A nanobody against a bacterial ASCH domain-containing protein

Target, the ASCH domain-containing protein: MNHLVFLEPRAMELEKILSGVKTMIAKEFDPARSNGHSVRPGDRLYFLRNKDECDLRVKATVVRVVPLINCLNEDLSQTLKEMQPKLQLTEEQFDFWSTTKQVLLVEFVSAQKITPIHVASNKITDRSDWIAFEDFSLITE

Starting nanobody, numbered sequentially along its chain: DVQLQESGGGLVQAGGSLRLSCAASGSILDFLIMGWWRQAPGKEREFVARIDDKGRIGLADSVKGRFTISIDSAENTLALQMNRLKPEDTAVYYCFAYNYNSYWGQGTQVTVSS

Computed backbone of the complex, before any changes:
Amino acid sequence: MNHLVFLEPRAMELEKILSGVKTMIAKEFDPARSNGHSVRPGDRLYFLRNKDECDLRVKATVVRVVPLINCLNEDLSQTLKEMQPKLQLTEEQFDFWSTTKQVLLVEFVSAQKITPIHVASNKITDRSDWIAFEDFSLITE
Amino acid sequence: DVQLQESGGGLVQAGGSLRLSCAASGSILDFLIMGWWRQAPGKEREFVARIDDKGRIGLADSVKGRFTISIDSAENTLALQMNRLKPEDTAVYYCFAYNYNSYWGQGTQVTVSS
Repeated sequence: MNHLVFLEPRAMELEKILSGVKTMIAKEFDPARSNGHSVRPGDRLYFLRNKDECDLRVKATVVRVVPLINCLNEDLSQTLKEMQPKLQLTEEQFDFWSTTKQVLLVEFVSAQKITPIHVASNKITDRSDWIAFEDFSLITE
Repeated sequence: DVQLQESGGGLVQAGGSLRLSCAASGSILDFLIMGWWRQAPGKEREFVARIDDKGRIGLADSVKGRFTISIDSAENTLALQMNRLKPEDTAVYYCFAYNYNSYWGQGTQVTVSS
């Protein structure tokens, strides 16, 4: 399974990923939504700088998923602190995720630049920061 | 491909106890998280309890000290022991499991009369 992941440019996330210091990203998890497109080890991540970017620039491979489902604020904050060396969250990001009830922490390896692949914005109907897809023809012109 | 089936619901007087069980079609030890949610009439589904693959347990504040979640690996079931039940515990109780996919049971009705 492949995933489009829209990054936060003010946090310099793409740069942190390419440099190798950031190897983990947080994702909201909705347990009420059952689908076959949940992220798992071996899946491919394709990063975009932000929602306005139409080109896939970086790929990586998922190696671990840490589910944090309905953690109390203390437990979630402690886990985020422990994972900060990989997450590289800003203070604003940390505050946001530490109050989120359902989170997946997704660890990846082999982040590398790719020849940009253009995403057709009219084929992306979901406003989520994280979009699963099986085939590039579904997202390209 | 994974099916979850709850059992053990029913009618009980306030102060009583019930034990819910959730059977899985595959090995229950393969899930990263299992848990229980409940939904009262006219309300949103709410978290009750979870247990992860390292045995770490989380409980909603409203059930702490009264409910216990456990895994019975010999019977391949998830259990929820509910003690000192209150009328506000009345709801449909759903089993939940996660192993990169989310699975829900059909639910079992728990009714607590005053």

All structures and outcomes described here were predicted by computation rather than measured.

1. The first variant changed the nanobody's Leu59 to Thr, at a CDR2 position with no steady target contact. In silico, its affinity was on par with that of the starting design, which remained the current lead. The backbone of Thr59 formed a hydrogen bond to the target's Asn73, but the nanobody's Phe96 lost contact with the target's Phe29, perhaps offsetting the gain.

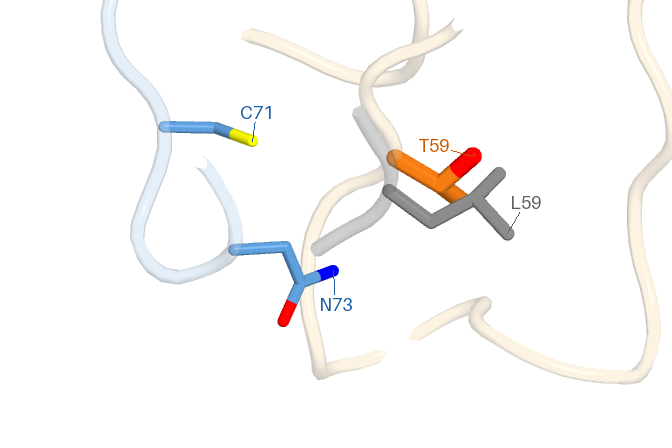
Leu59 to Thr near the target's Cys71 and Asn73, with the old side chain gray, the new one orange and target residues blue. The close-ups each come from a single predicted structure, whose polar contacts are dashed; some don't hold up in repeat predictions, and the text doesn't count them.

2. Arg50 to Gln in CDR2 was combined with Tyr100 to Met in CDR3. Arg50 had lain against the target's Ile69 and hydrogen-bonded to its backbone. Tyr100 had rested on the target's Arg40, Pro41 and Val65, with its own backbone hydrogen-bonded to Ser38. The pair produced far weaker predicted binding. The complex could not be modelled reliably, and neither mutation could be blamed alone.

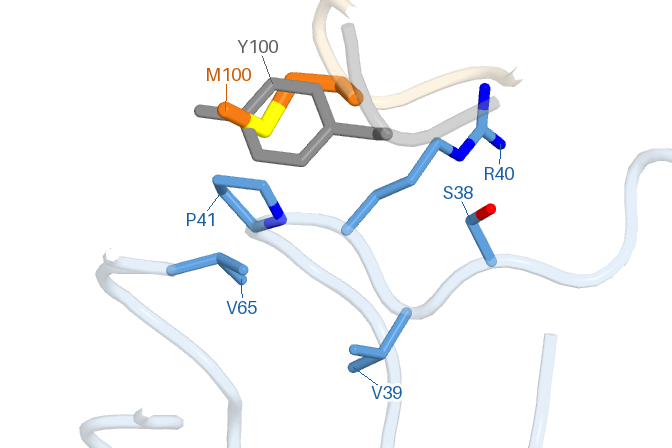
Tyr100 to Met beside the target's Ser38, Val39, Arg40, Pro41 and Val65.

3. Leu29 to Asp altered a CDR1 residue that made no lasting contact with the target. Predicted engagement held roughly steady, and the current lead stayed. Asp29 made no lasting contact either, which probably explained why the added charge was tolerated.

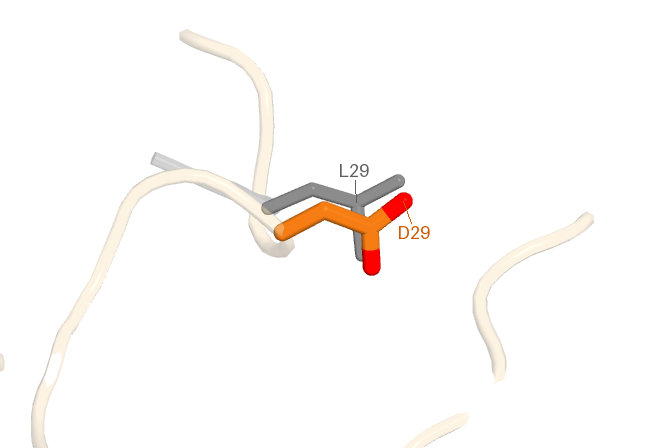
Leu29 to Asp, with no target residue close enough to be drawn.

4. Tyr100 to Asp, made alone, replaced the ring that covered the target's Arg40, Pro41 and Val65. The variant greatly underperformed the current lead in the calculations, and its placement on the target was uncertain. Although an acid might have paired with Arg40, a short charged side chain was probably a poor cover for proline and valine.

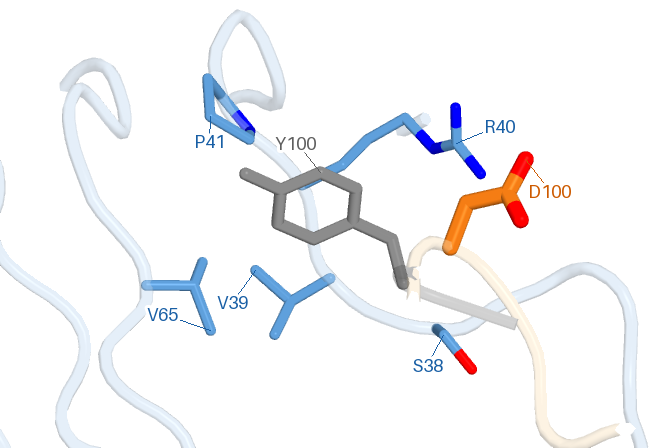
Tyr100 to Asp, laid onto the earlier design's pose, near the target's Arg40, Pro41 and Val65.

5. This variant combined Ile33 to Tyr in CDR1, Arg50 to Met and Asn101 to Asp in CDR3. Ile33 had touched the target's Pro67 and Ile69, Arg50 had held Ile69, and Asn101 had only grazed Gly36, Ser38 and Arg40. The changes seemed to hurt predicted binding. Asp101 formed a salt bridge with the target's Arg40, but Tyr33 kept only Ile69, and Met50 traded its hold on Ile69 for contact with Leu72. The nanobody's Leu32 and Phe96 also lost nonpolar contacts, so poorer packing may have outweighed the new bridge.

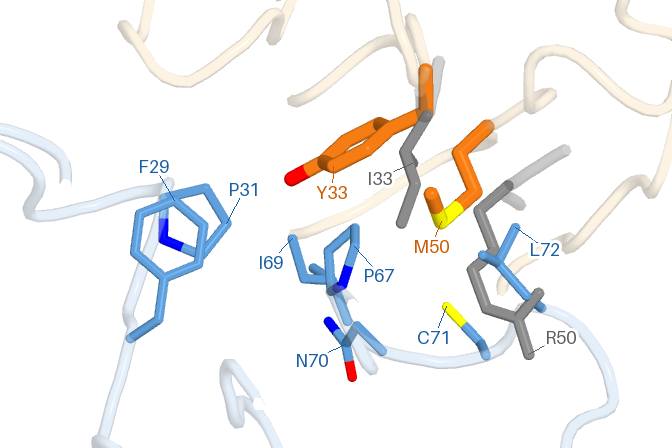
Ile33 to Tyr and Arg50 to Met, with the target's Pro67, Ile69 and Leu72 among the residues drawn.

6. Tyr100 to Val put a small branched side chain where the ring had met the target's Arg40, Pro41 and Val65. Computed affinity declined sharply, and no dependable binding arrangement emerged. Nonpolar character alone thus appeared insufficient, and the site probably needed the reach and flat face of the ring.

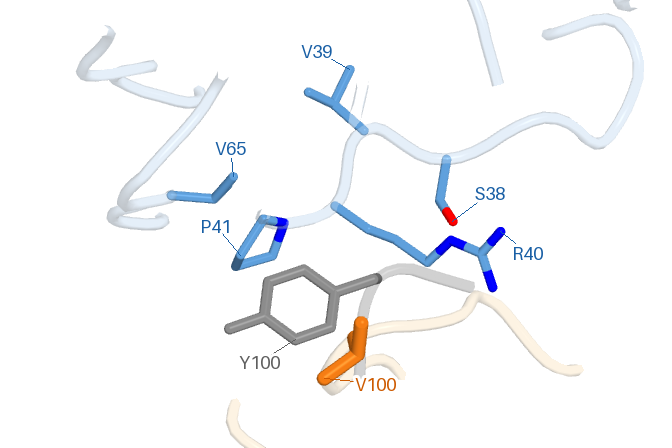
Tyr100 to Val beside the target's Arg40, Pro41 and Val65.

7. Ile57 to Thr in CDR2 accompanied Asn101 to Asp. Ile57 had no stable target contact, and Asn101 had brushed the target's Gly36, Ser38 and Arg40. The result was tighter predicted binding, and this variant became the current lead. Thr57 still made no stable contact, while Asp101 again paired with the target's Arg40. Adding a negative charge beside that arginine, with little change in size, was the likelier cause, though neither mutation was tested alone.

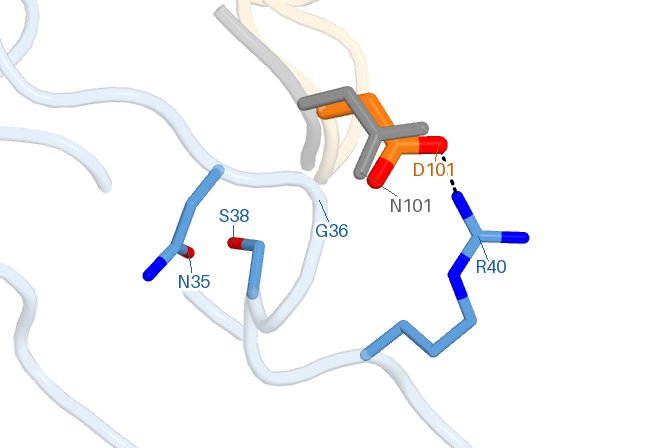
Asn101 to Asp near the target's Asn35, Gly36, Ser38 and Arg40.

8. Gly58 to Glu added a side chain at a CDR2 position that had not steadily touched the target. Modelled engagement faded markedly. Glu58 lay against the target's Asn70, a contact that did not itself explain the loss. Glycine may have supplied room or backbone freedom that glutamate could not.

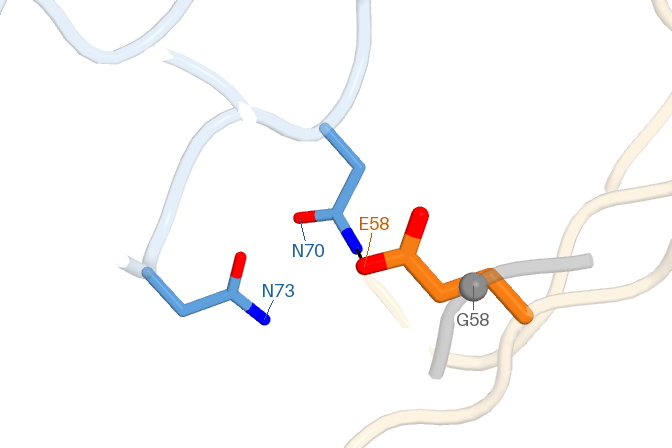
Gly58 to Glu near the target's Asn70 and Asn73.

9. Leu32 to Arg in CDR1 was paired with Leu59 to Phe. Leu32 had leaned on the target's Pro67, and Leu59 had just reached Leu72. The variant roughly matched the current lead in predicted affinity and was not kept. Arg32 retained Pro67 and hydrogen-bonded to the backbone of the target's Val65, while Phe59 remained marginal. The cost of stripping water from arginine may have cancelled the new bond's benefit.

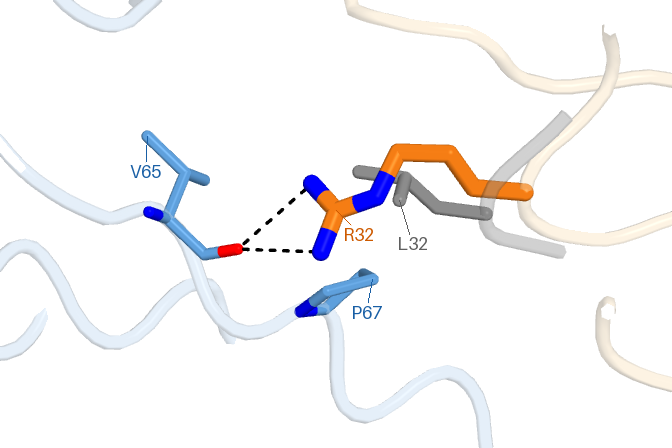
Leu32 to Arg beside the target's Val65 and Pro67.

10. Phe96 to Trp enlarged a CDR3 ring that, in the current lead, contacted the target's Phe29 and Pro31. The change seemed to help predicted binding and was carried forward. Trp96 kept both contacts and also reached the target's Ile69, suggesting that the broader indole filled this nonpolar patch better. The nanobody's Tyr98 gained contact with the target's Leu104, and its framework Phe47 shifted from the target's Asn70 to Cys71.

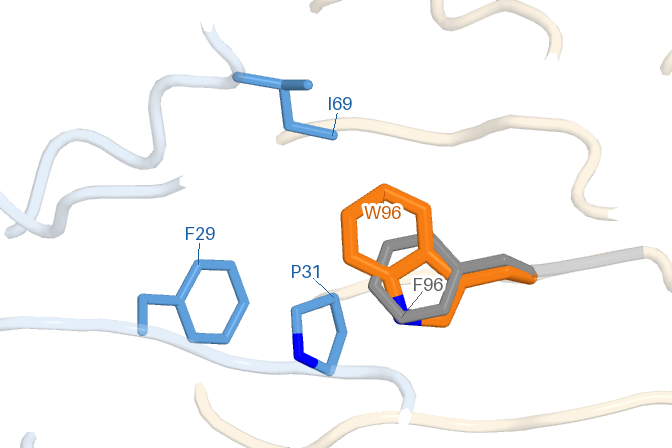
Phe96 to Trp among the target's Phe29, Pro31 and Ile69.

11. Arg50 to Lys, Leu59 to Thr and, in CDR3, Ser102 to Asn came together. Arg50 had rested on the target's Ile69 and Cys71, Leu59 had skimmed Cys71, and Ser102 had skimmed Phe29, Pro31 and Asn35. In silico, affinity improved, making this the current lead. Lys50 kept both contacts and added a salt bridge to the target's Glu74. Thr59 made a backbone-to-backbone hydrogen bond with the target's Leu72, and Asn102 settled against Pro31. The nanobody's Lys64 also reached Leu72, although its Asp52 now sat near the like-charged Glu74. A closer fit along this target loop plausibly contributed, but the credit could not be divided, and Thr59 alone had been neutral in the starting design.

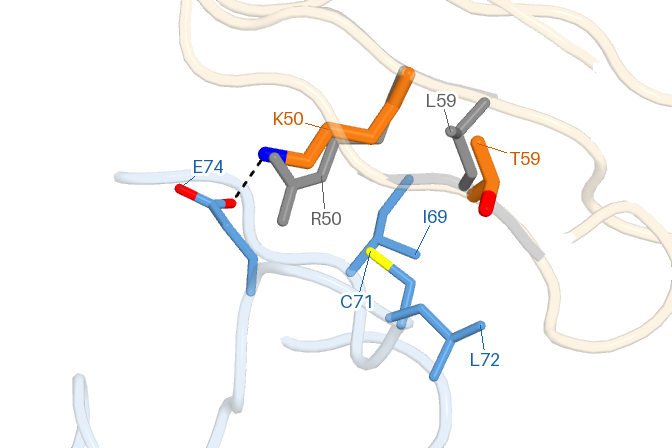
Arg50 to Lys and Leu59 to Thr along the target's Ile69, Cys71, Leu72 and Glu74.

12. Asp101 to Ser and Asn102 to Trp altered the residues that bridged to the target's Arg40 and touched its Pro31, respectively. They produced weaker predicted binding. Ser101 offered Arg40 only a hydrogen bond, and Trp102 found no partner beyond Pro31. Loss of the charge pair was a plausible cause, although the bulky tryptophan could also have contributed.

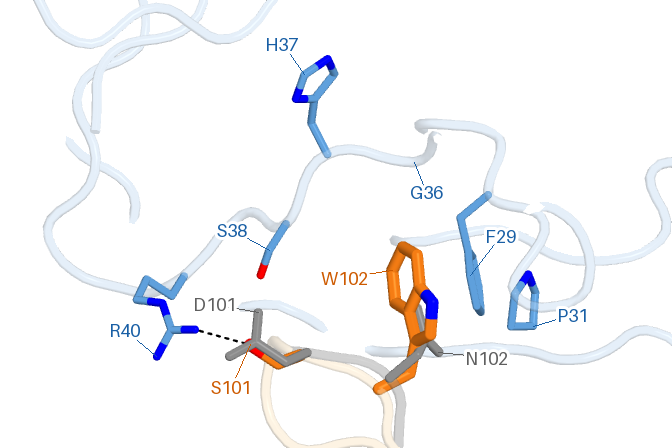
Asp101 to Ser and Asn102 to Trp, with the target's Pro31 and Arg40 among the residues drawn.

13. Arg56 to Asn and Thr57 to Ser were made in CDR2. Arg56 had formed a salt bridge with the target's Glu74, while Thr57 had lightly touched Leu72, Asn73 and Glu74. Predicted engagement stayed about level, and the current lead was retained. Asn56 lost the bridge, and Ser57 only grazed the target's Asn73. That bridge appeared dispensable, perhaps because Lys50 already paired with the same glutamate.

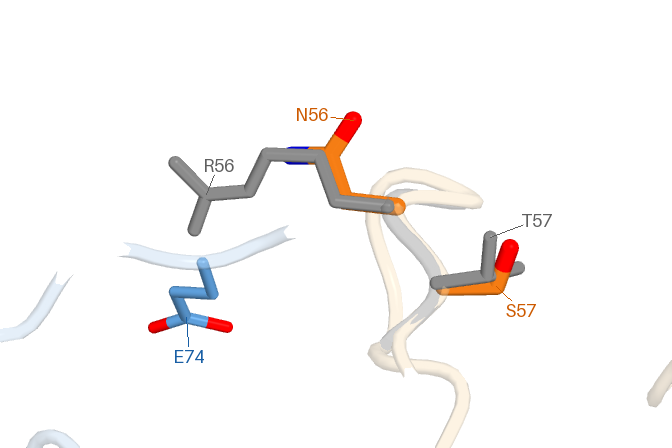
Arg56 to Asn and Thr57 to Ser near the target's Glu74.

14. The mutations were Ile33 to Leu, Thr59 to Lys and, in CDR3, Tyr98 to Trp. Ile33 had contacted the target's Pro67 and Ile69, Thr59 had bonded to the Leu72 backbone, and Tyr98 had touched Phe29, Pro67 and Leu104. The set approximately equalled the current lead in the calculations and was not adopted. Leu33 lost Ile69, and Trp98 exchanged Leu104 for Val65. Lys59 preserved the backbone bond, which therefore did not require threonine, and added packing against Leu72. These and other small gains and losses apparently balanced.

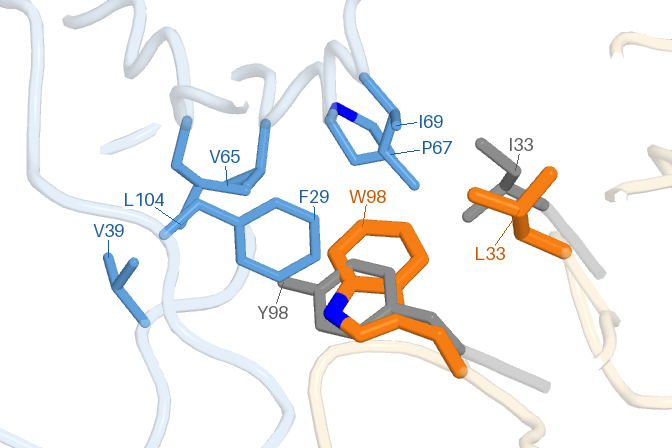
Tyr98 to Trp and Ile33 to Leu near the target's Phe29, Val65, Pro67, Ile69 and Leu104.

15. Tyr98 to Ser replaced the ring lying against the target's Phe29, Pro67 and Leu104. The change seemed to harm predicted binding. Ser98 had no persistent target contact, and a new contact between the nanobody's Trp104 and the target's Ala32 did not compensate. The small polar side chain probably left this hydrophobic surface uncovered.

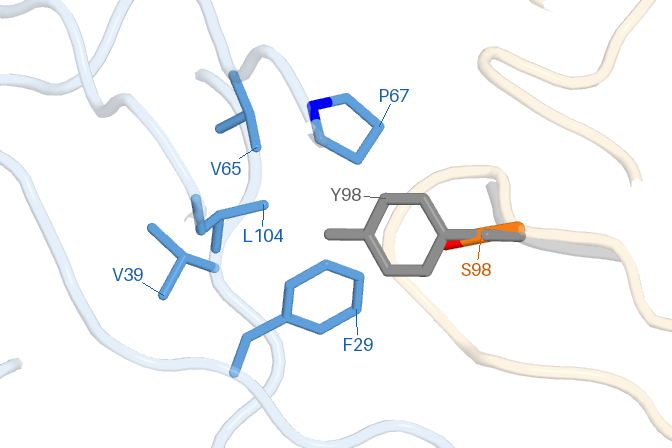
Tyr98 to Ser beside the target's Phe29, Pro67 and Leu104.

16. Ile33 to Leu was joined by Asp52 to Gly in CDR2 and Tyr100 to Lys. Ile33 had touched the target's Pro67 and Ile69, Asp52 had sat near Glu74, and Tyr100 had covered Arg40, Pro41 and Val65. Computed affinity fell far below that of the current lead. Leu33 kept only Pro67, Gly52 made no steady contact, and Lys100 merely brushed the target from Ser38 to Pro41. The nanobody's Tyr98 also lost the target's Leu104. Given the earlier results at position 100, losing the ring was the leading suspect, possibly aggravated by a positive charge beside Arg40.

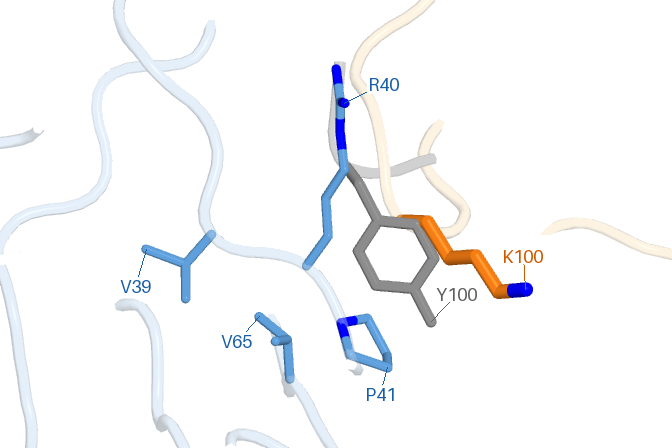
Tyr100 to Lys near the target's Val39, Arg40, Pro41 and Val65.

17. Lys50 to Arg, Thr59 to Leu and Trp96 to Phe restored starting residues. Lys50 had touched the target's Ile69 and Cys71 and paired with Glu74, Thr59 had bonded to Leu72, and Trp96 had covered Phe29, Pro31 and Ile69. The result was much weaker predicted binding. Arg50 hydrogen-bonded to the Ile69 backbone but gave up Cys71 and Glu74, and Leu59 lost its hold. Phe96 touched the same residues as tryptophan, though with a smaller ring. A looser grip on the target loop from Cys71 to Glu74 probably accounted for part of the loss.

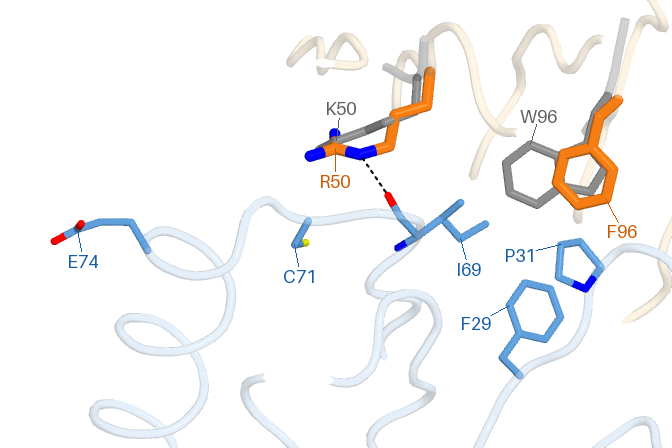
Lys50 to Arg and Trp96 to Phe near the target's Phe29, Pro31, Ile69, Cys71 and Glu74.

The best design was variant 11, which carried Arg50 to Lys, Ile57 to Thr, Leu59 to Thr, Phe96 to Trp, Asn101 to Asp and Ser102 to Asn. Its complex was modelled with confidence, and its predicted binding was far better than that of the starting design.

Final nanobody: DVQLQESGGGLVQAGGSLRLSCAASGSILDFLIMGWWRQAPGKEREFVAKIDDKGRTGTADSVKGRFTISIDSAENTLALQMNRLKPEDTAVYYCWAYNYDNYWGQGTQVTVSS

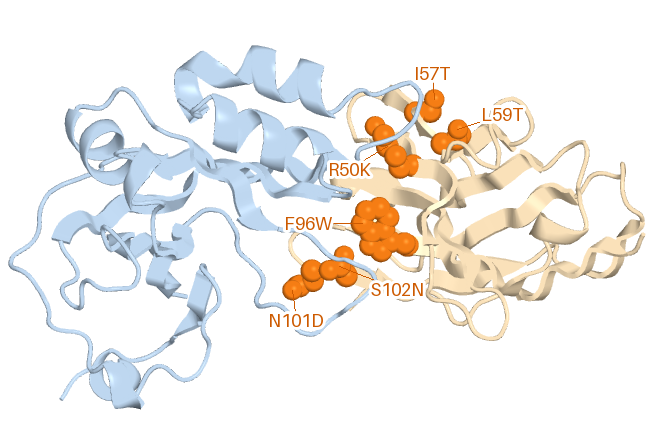
The whole final complex, with the target pale blue, the nanobody pale orange and the side chains that differ from the start as orange spheres.

For this target, the predictions favored large aromatic side chains in CDR3: Trp96 over the target's Phe29, Pro31 and Ile69, a ring at 98 against Phe29 and Pro67, and Tyr100 across Arg40, Pro41 and Val65. The nanobody's Leu32 and Ile33 extended this nonpolar surface, while its framework Trp37, Phe47 and Trp104 supported it.

Around that core, the favored designs placed an acid at 101 opposite the target's Arg40, a lysine at 50 opposite Glu74, and the backbone of residue 59 against that of Leu72, although these features were gained only in combination with other mutations. The predictions argued against replacing Tyr100 with a small or charged residue, shrinking Tyr98 to serine, or putting glutamate in place of Gly58. Nanobody positions 29, 56 and 57 appeared more forgiving.